Student: The target is a thioredoxin, a small redox protein, from a Chloroflexota bacterium. Its sequence is: MAEVEYITKNDFETKVLGSELPVLVDFTAAWCGPCKMVSPLVEELAGDWEGKARVYKMDVDSNPNLPVQYGVMGIPALLLFVKGAVAARVAGFKPKKQLLKTFESHL

The starting nanobody, numbered sequentially like the target, is: QVQLQESGGGLVQPGGSLRLSCAASGFTSSIILMRWYRQAPGEEREFVAFIKWDGSEINYADSVKGRFTISRDNGKNTLYLQMNSLKPEDTAVYFCVARSYDGFFSWGQGTQVTVSS

A model of the two together, with the target as the first chain:
């Protein structure tokens, strides 16, 4: 059921950098095959991590500067922010087990 | 896999014009959109303009609106950036970038534009 909220460059500082909880950002876009494969996994993580982390998406086609500033060189890309800094990242499609292995130690 | 090559950069006086080209090759049918970015010395790369490859949308950074025009050729394998009314602050390396259906960003090597009085 958890449709993940989209954010833009305008609310990134408040919702991601200023968050008291860890924040996972799914950098994504329409017309992207691997992004369609990752989206259901991101929705599952949002449900699994309720109360422990926040989960957002950002459309890289409509937010062109911020992803590049964080070194996002392809999509999908999942970046975990902790206290305003990137703590972990995954590029491309990975199965849920690998996402958990990468991110859960930082929660 | 898309390969990109920029050309058309150079030295120009303030108020002048340049036209940048970006030739795409390889698996160009996968391109969803293309962009120009620029990077001045000591600065982060910044967005300049994009065009959706189907022609449905074009957009510009506020700093270049009314002066720069992004376009593509009839064969749809070359991206252009027409830069008019150039200012010293437009001095940068200009990069073209393609975003493909498979999610890859393909970057060119960049072409230098220098606006100097």
């Amino acid at each position: 059921m958890a449709e993940v909220e989209y954010i833009t460059k305008n609310d990134f500082e408040t919702k991601v950098l200023g968050s008291e909880l860890p924040v996972l950002v799914d950098f994504t876009a329409a017309w992207c095959g691997p992004c369609k494969m990752v989206s259901p996994l991101v929705e599952e993580l949002a449900g699994d991590w309720e109360g422990k982390a926040r989960v957002y998406k950002m459309d890289v086609d409509s937010n062109p500067n911020l992803p590049v500033q964080y070194g996002v060189m392809g999509i999908p890309a999942l970046l975990l922010f902790v206290k305003g800094a990137v703590a972990a990242r995954v590029a491309g499609f990975k199965p849920k087990k690998q996402l958990l292995k990468t991110f859960e130690s930082h929660l | 896999q898309v390969q990109l090559q920029e050309s058309g950069g150079g030295l120009v006086q303030p108020g002048g014009s340049l036209r940048l080209s970006c030739a795409a090759s390889g698996f160009t049918s996968s391109i969803i959109l293309m962009r120009w970015y620029r990077q001045a010395p000591g600065e982060e790369r910044e967005f300049v303009a994009f065009i959706k490859w189907d022609g449905s949308e074009i957009n510009y950074a506020d700093s270049v609106k009314g002066r720069f025009t992004i376009s593509r050729d009839n064969g749809k394998n070359t991206l252009y950036l027409q830069m008019n009314s150039l200012k010293p602050e437009d001095t940068a390396v200009y990069f073209c970038v393609a975003r493909s259906y498979d999610g890859f960003f393909s970057w060119g090597q960049g072409t230098q534009v220098t606006v100097s009085s």

Where does it sit?

Tutor: It covers target W31 to P34, the stretch from V60 to Q69, and the loop from V72 to I75. The site is largely hydrophobic, with an acidic residue at D61. All structures and changes in binding here are predictions, not measurements.

Student: What does binder R99T do? This CDR3 arginine forms a salt bridge with target D61, touches I75 and hydrogen bonds to the backbone of A30 and W31.

Tutor: It is expected to hurt. Threonine touches only W31, and binder L33 and R35 lose contacts too. Binder F105 gains a backbone hydrogen bond with target M73, but that apparently cannot offset the lost charge pairing and reach.

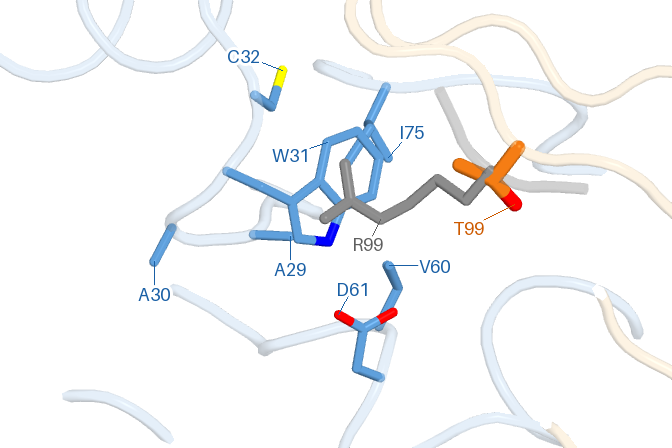
R99T near target W31, D61 and I75, with the old side chain gray, the new one orange and target residues blue. Throughout, dashed lines are the polar contacts of just the one model drawn; the text goes by what most predictions agree on, which may be fewer bonds.

Student: And R35Y? In CDR1, R35 hydrogen bonds to the backbone of target V60 and D61, pairs with D61's charge and lies against P64.

Tutor: This mutant is a far poorer predicted binder, with no reliable placement on the target. A rigid, neutral ring probably cannot reproduce the hydrogen bonds of arginine's tip.

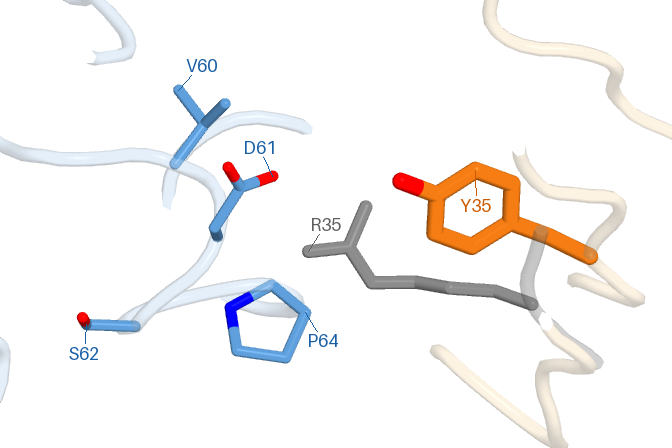
R35Y beside target V60, D61 and P64.

Student: How about I32D with R35D? Binder I32 rests against target W31, and R35 holds the V60 to P64 stretch.

Tutor: Together they are expected to hurt badly, and the complex becomes uncertain. Acid near target D61 may be repelled, and charge suits a tryptophan face poorly, but the two effects cannot be separated.

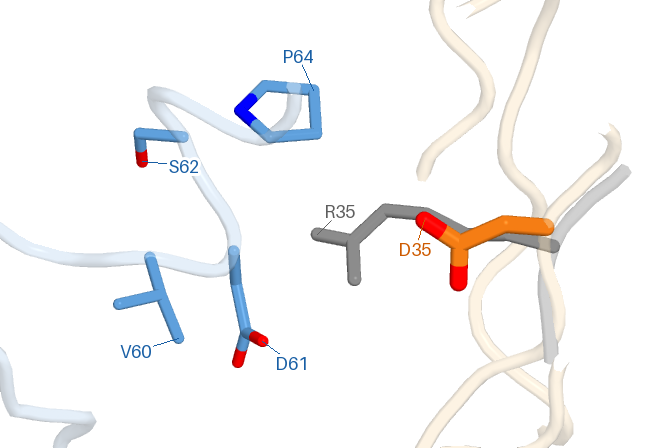
R35D beside target V60, D61 and P64.

Student: What about F104R, where the CDR3 phenylalanine has no lasting contact with the target?

Tutor: That is expected to help, so R104 enters the parent sequence, the best design so far. The arginine has no lasting contact either, leaving the gain unexplained by the interface.

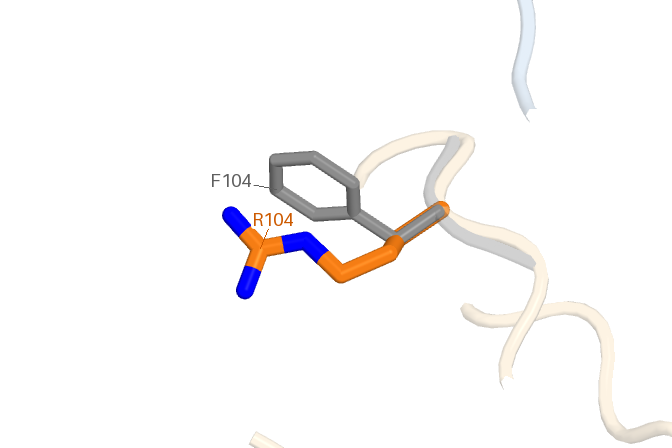
F104R, with no target residue close enough to draw.

Student: Next is R35V with F105L. Binder R35 now bonds to target V60's backbone and touches P64, while F105 lies across V60 and V72 to I75.

Tutor: The result is a much poorer predicted binder that finds no dependable pose. Valine has no side-chain hydrogen bond donor, and leucine covers less surface than phenylalanine. Either could matter.

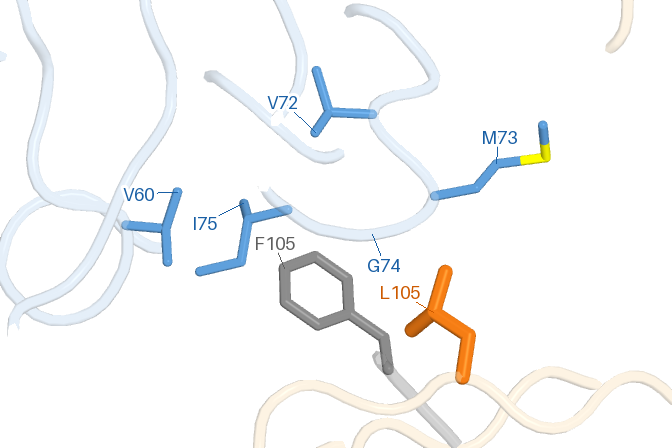
F105L by target V60 and V72 to I75.

Student: And R99Y with S100L? Binder R99 still reaches target A30, W31, D61 and I75, whereas S100 makes no steady contact.

Tutor: The pair is expected to hurt greatly. Y99 meets W31, and L100 grazes it. Binder R35 regains its salt bridge and F105 bonds to M73's backbone, but binder Y101 leaves W31 and C32. Losing R99's bonds or disturbing the loop could each be responsible.

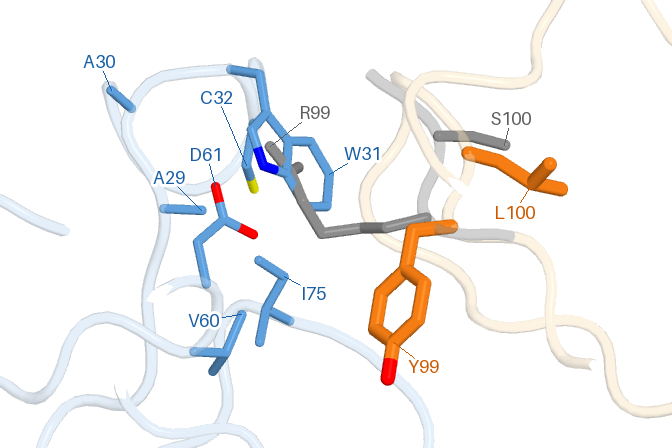
R99Y and S100L near target W31, C32, D61 and I75.

Student: What of R35K with D102P? Binder R35 engages target V60 and P64, and D102 just brushes P34 and I75.

Tutor: This is a far poorer predicted binder, without a trustworthy pose. Lysine keeps the charge but lacks arginine's flat, multiple-donor tip, while proline restricts the CDR3 backbone. We cannot blame either alone.

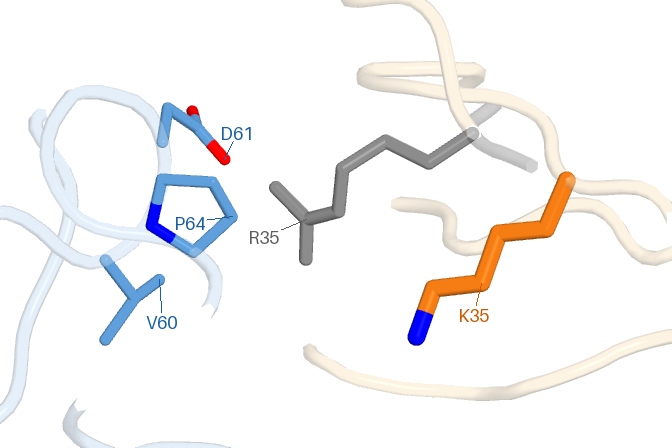
R35K beside target V60, D61 and P64.

Student: Now K52R with R99Y. In CDR2, K52 has no steady partner, while R99 pairs with target D61 and bonds to A30 and W31.

Tutor: This combination is expected to help, and both replacements join the parent sequence. R52 forms a salt bridge with D61, and Y99 lies against W31. Binder L33 moves from D61 to W31, Y101 leaves W31 and C32, and F105 bonds to M73's backbone. Plausibly R52 takes over the charge pairing, freeing position 99 for an aromatic ring, though neither replacement is tested alone.

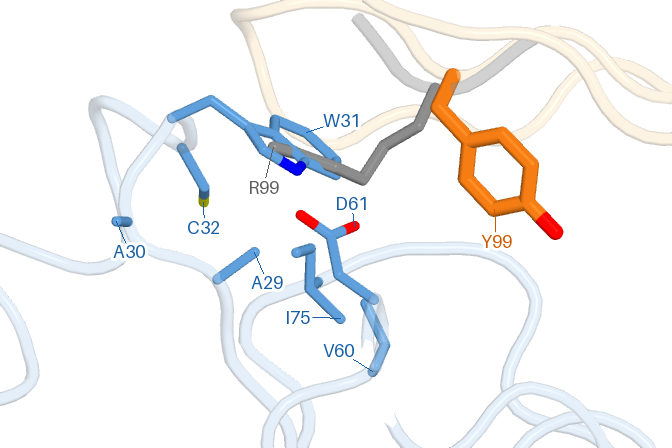
R99Y near target A30, W31, D61 and I75.

Student: What happens with R35E and Y99F? Binder R35 bonds to the backbone of target V60 and D61 and touches P64, and Y99 touches W31.

Tutor: They are expected to hurt severely. The nanobody shifts, with E35 keeping only P64 and F99 touching W31, V60 and I75. Binder F47, F50 and R52 gain contacts while L33, Y37 and E44 lose some. Glutamate cannot donate arginine's hydrogen bonds, a likely cause, although Y99F may contribute.

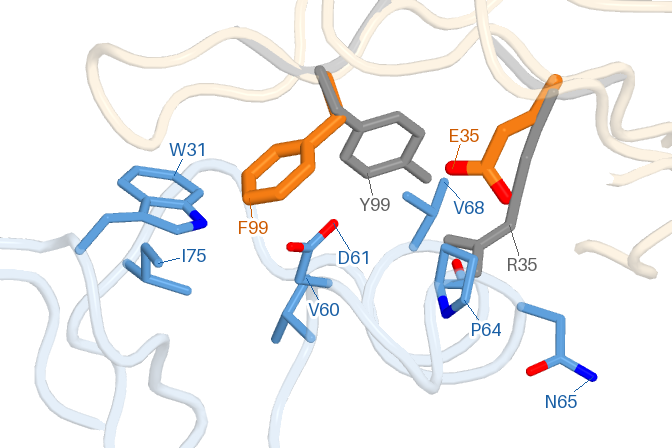
R35E and Y99F near target W31, V60, D61 and P64, with the old binder laid onto the new pose.

Student: And G103Y? This CDR3 glycine makes a backbone-to-backbone hydrogen bond with target I75.

Tutor: That mutant is a much poorer predicted binder. Tyrosine reaches P34, but the I75 bond disappears, as does the one between binder Y101 and target G33. Glycine probably lets the loop lie close enough for both.

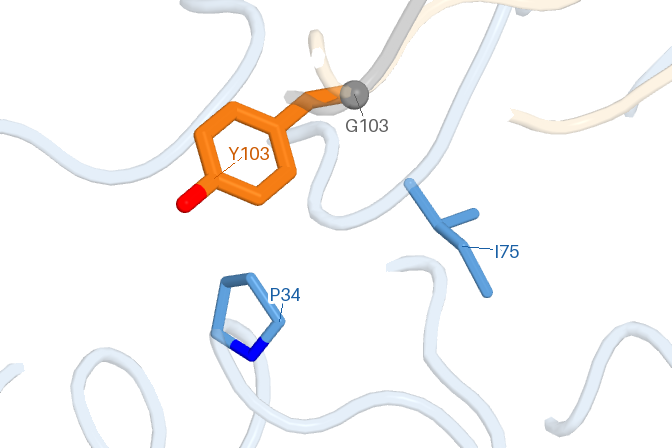
G103Y near target P34 and I75, with the old binder laid onto the new pose.

Student: How about R52N with Y99H? Binder R52 pairs with target D61, and Y99 rests against W31.

Tutor: These are expected to hurt a great deal. Neither new residue holds a steady contact, and the bonds from binder R35 to V60 and F105 to M73 vanish. Giving up both the charge pair and the W31 contact probably loosens the wider interface.

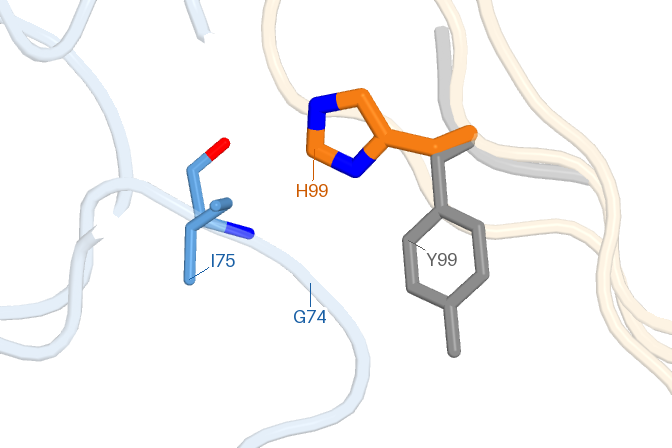
Y99H near target G74 and I75, with the old binder laid onto the new pose.

Student: What does R35F do, in place of the arginine that engages target V60, D61 and P64?

Tutor: It gives a far poorer predicted binder. Phenylalanine settles against P64, N65 and V68 in a shifted pose, with binder L33 leaving W31 and Y37 trading P64 for N65. New hydrophobic contact seems a poor substitute for the hydrogen bonds that position the nanobody.

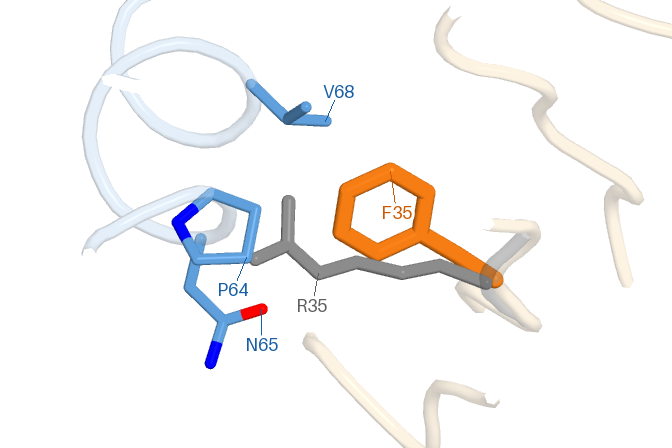
R35F near target P64, N65 and V68, with the old binder laid onto the new pose.

Student: And S100Y, where the binder's serine now only skims target W31?

Tutor: It is expected to hurt substantially. Tyrosine also only skims W31, and binder L33 loses its contact there. Bulk may disturb the neighbouring loops, though the contacts hardly explain so large an effect.

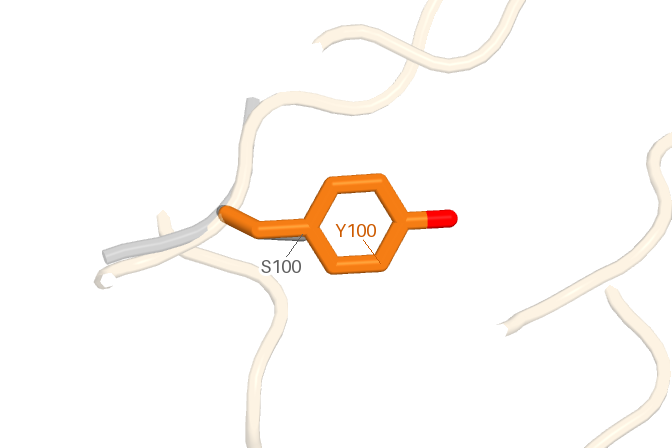
S100Y, with no target residue close enough to draw.

Student: What about I32A with Y101S? Binder I32 touches target W31, and Y101 shares a backbone hydrogen bond with G33.

Tutor: This is a better predicted binder, and the parent sequence takes both replacements. A32 still touches W31, and S101 keeps the G33 bond, which uses no side-chain atoms. The larger residues seem dispensable, but the contacts do not reveal why the pair improves matters or which deserves credit.

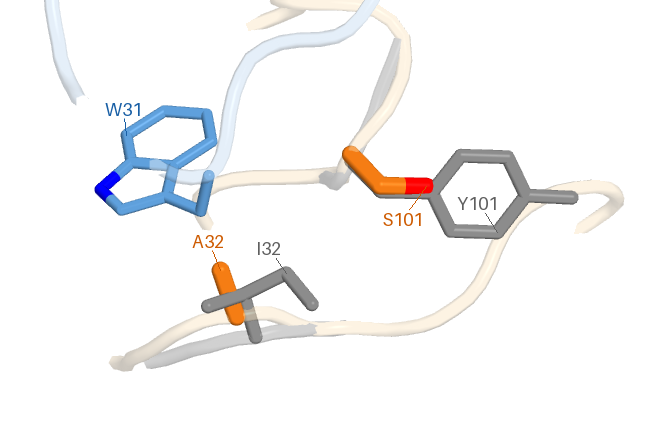
Y101S and I32A near target W31.

Student: Then F50I? This CDR2 phenylalanine makes only glancing contact with target D61.

Tutor: That is expected to hurt. Isoleucine has no steady target contact. The ring might support nearby binder side chains, but the small contact lost explains little.

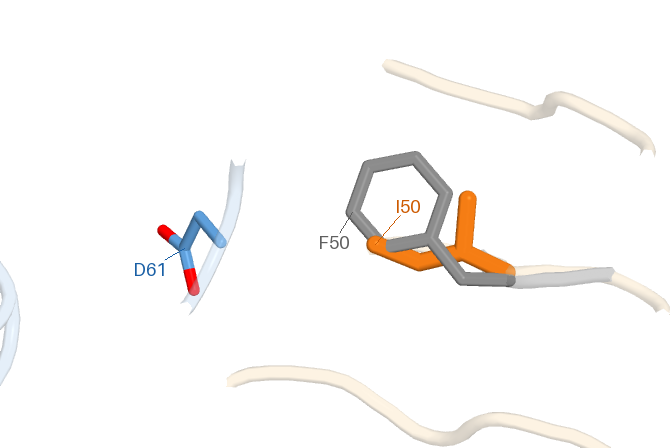
F50I near target D61.

Student: And S100N, replacing the serine that brushes target W31?

Tutor: It makes a poorer predicted binder, although asparagine brushes W31 too. The contacts offer no reason. Every larger residue tried here appears in a poorer mutant, suggesting that the loop prefers a small one.

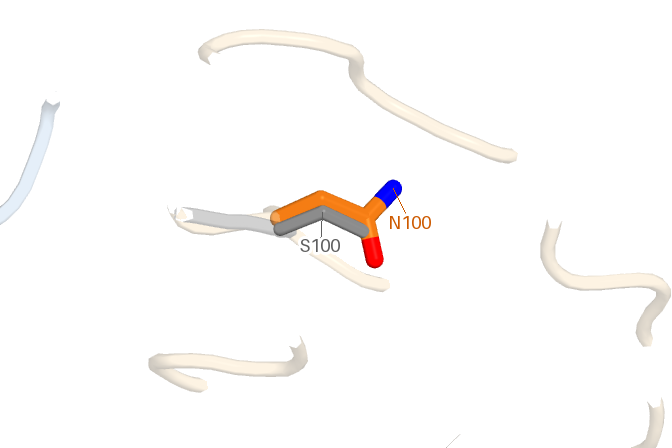
S100N, with no target residue close enough to draw.

Student: What about L33K with S101I? Binder L33 lies against target W31, and S101 bonds to G33 through its backbone.

Tutor: They are expected to hurt heavily. I101 keeps the G33 bond, and K33 touches W31. Both K33 and binder R35 form salt bridges with D61, while R52 loses its own. Positive charges may be competing for the same acid, or branched isoleucine may strain CDR3. Extra salt bridges alone do not ensure a better prediction.

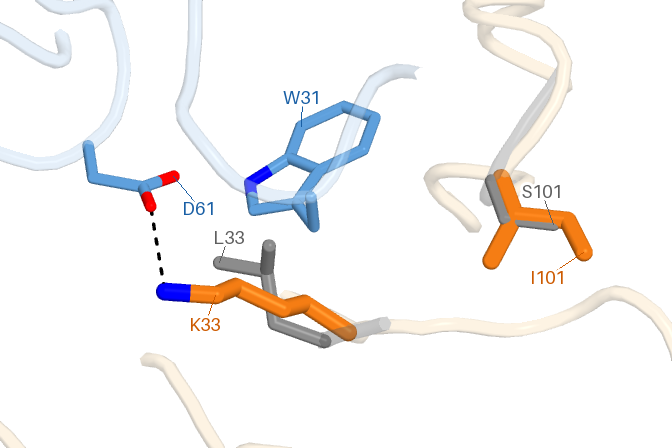
S101I and L33K near target W31 and D61.

Student: Which design comes out best overall?

Tutor: The one carrying I32A, K52R, R99Y, Y101S and F104R. It is a far better predicted binder than the start, with a confidently modelled interface. Its sequence is: QVQLQESGGGLVQPGGSLRLSCAASGFTSSIALMRWYRQAPGEEREFVAFIRWDGSEINYADSVKGRFTISRDNGKNTLYLQMNSLKPEDTAVYFCVAYSSDGRFSWGQGTQVTVSS

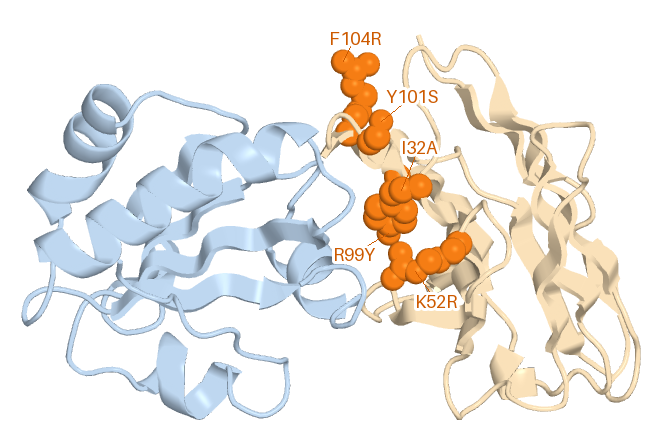
The whole final complex, with the target pale blue, the binder pale orange and side chains that differ from the start as orange spheres.

Student: So what does this target want from a binder?

Tutor: The predictions favor arginine at binder 35, bonding to the backbone of target V60 and D61, and arginine at 52, pairing with D61's charge. Around target W31 they favor nonpolar or aromatic surfaces from binder A32, L33 and Y99.

In CDR3 they favor small residues, with S100 followed by S101 and G103, whose backbones bond to target G33 and I75. Binder F105 covers target V72 to I75, while framework Y37, R45, F47 and W107 line P64, N65, V68 and M73, though those framework residues are never varied. F50 and R104 are also preferred, for unclear reasons.

The predictions argue against replacing R35, since every mutant doing so is far poorer, and against bulk at 100 or 103. They also suggest avoiding dropping the arginine at 99 without one at 52, or crowding D61 with further positive charge.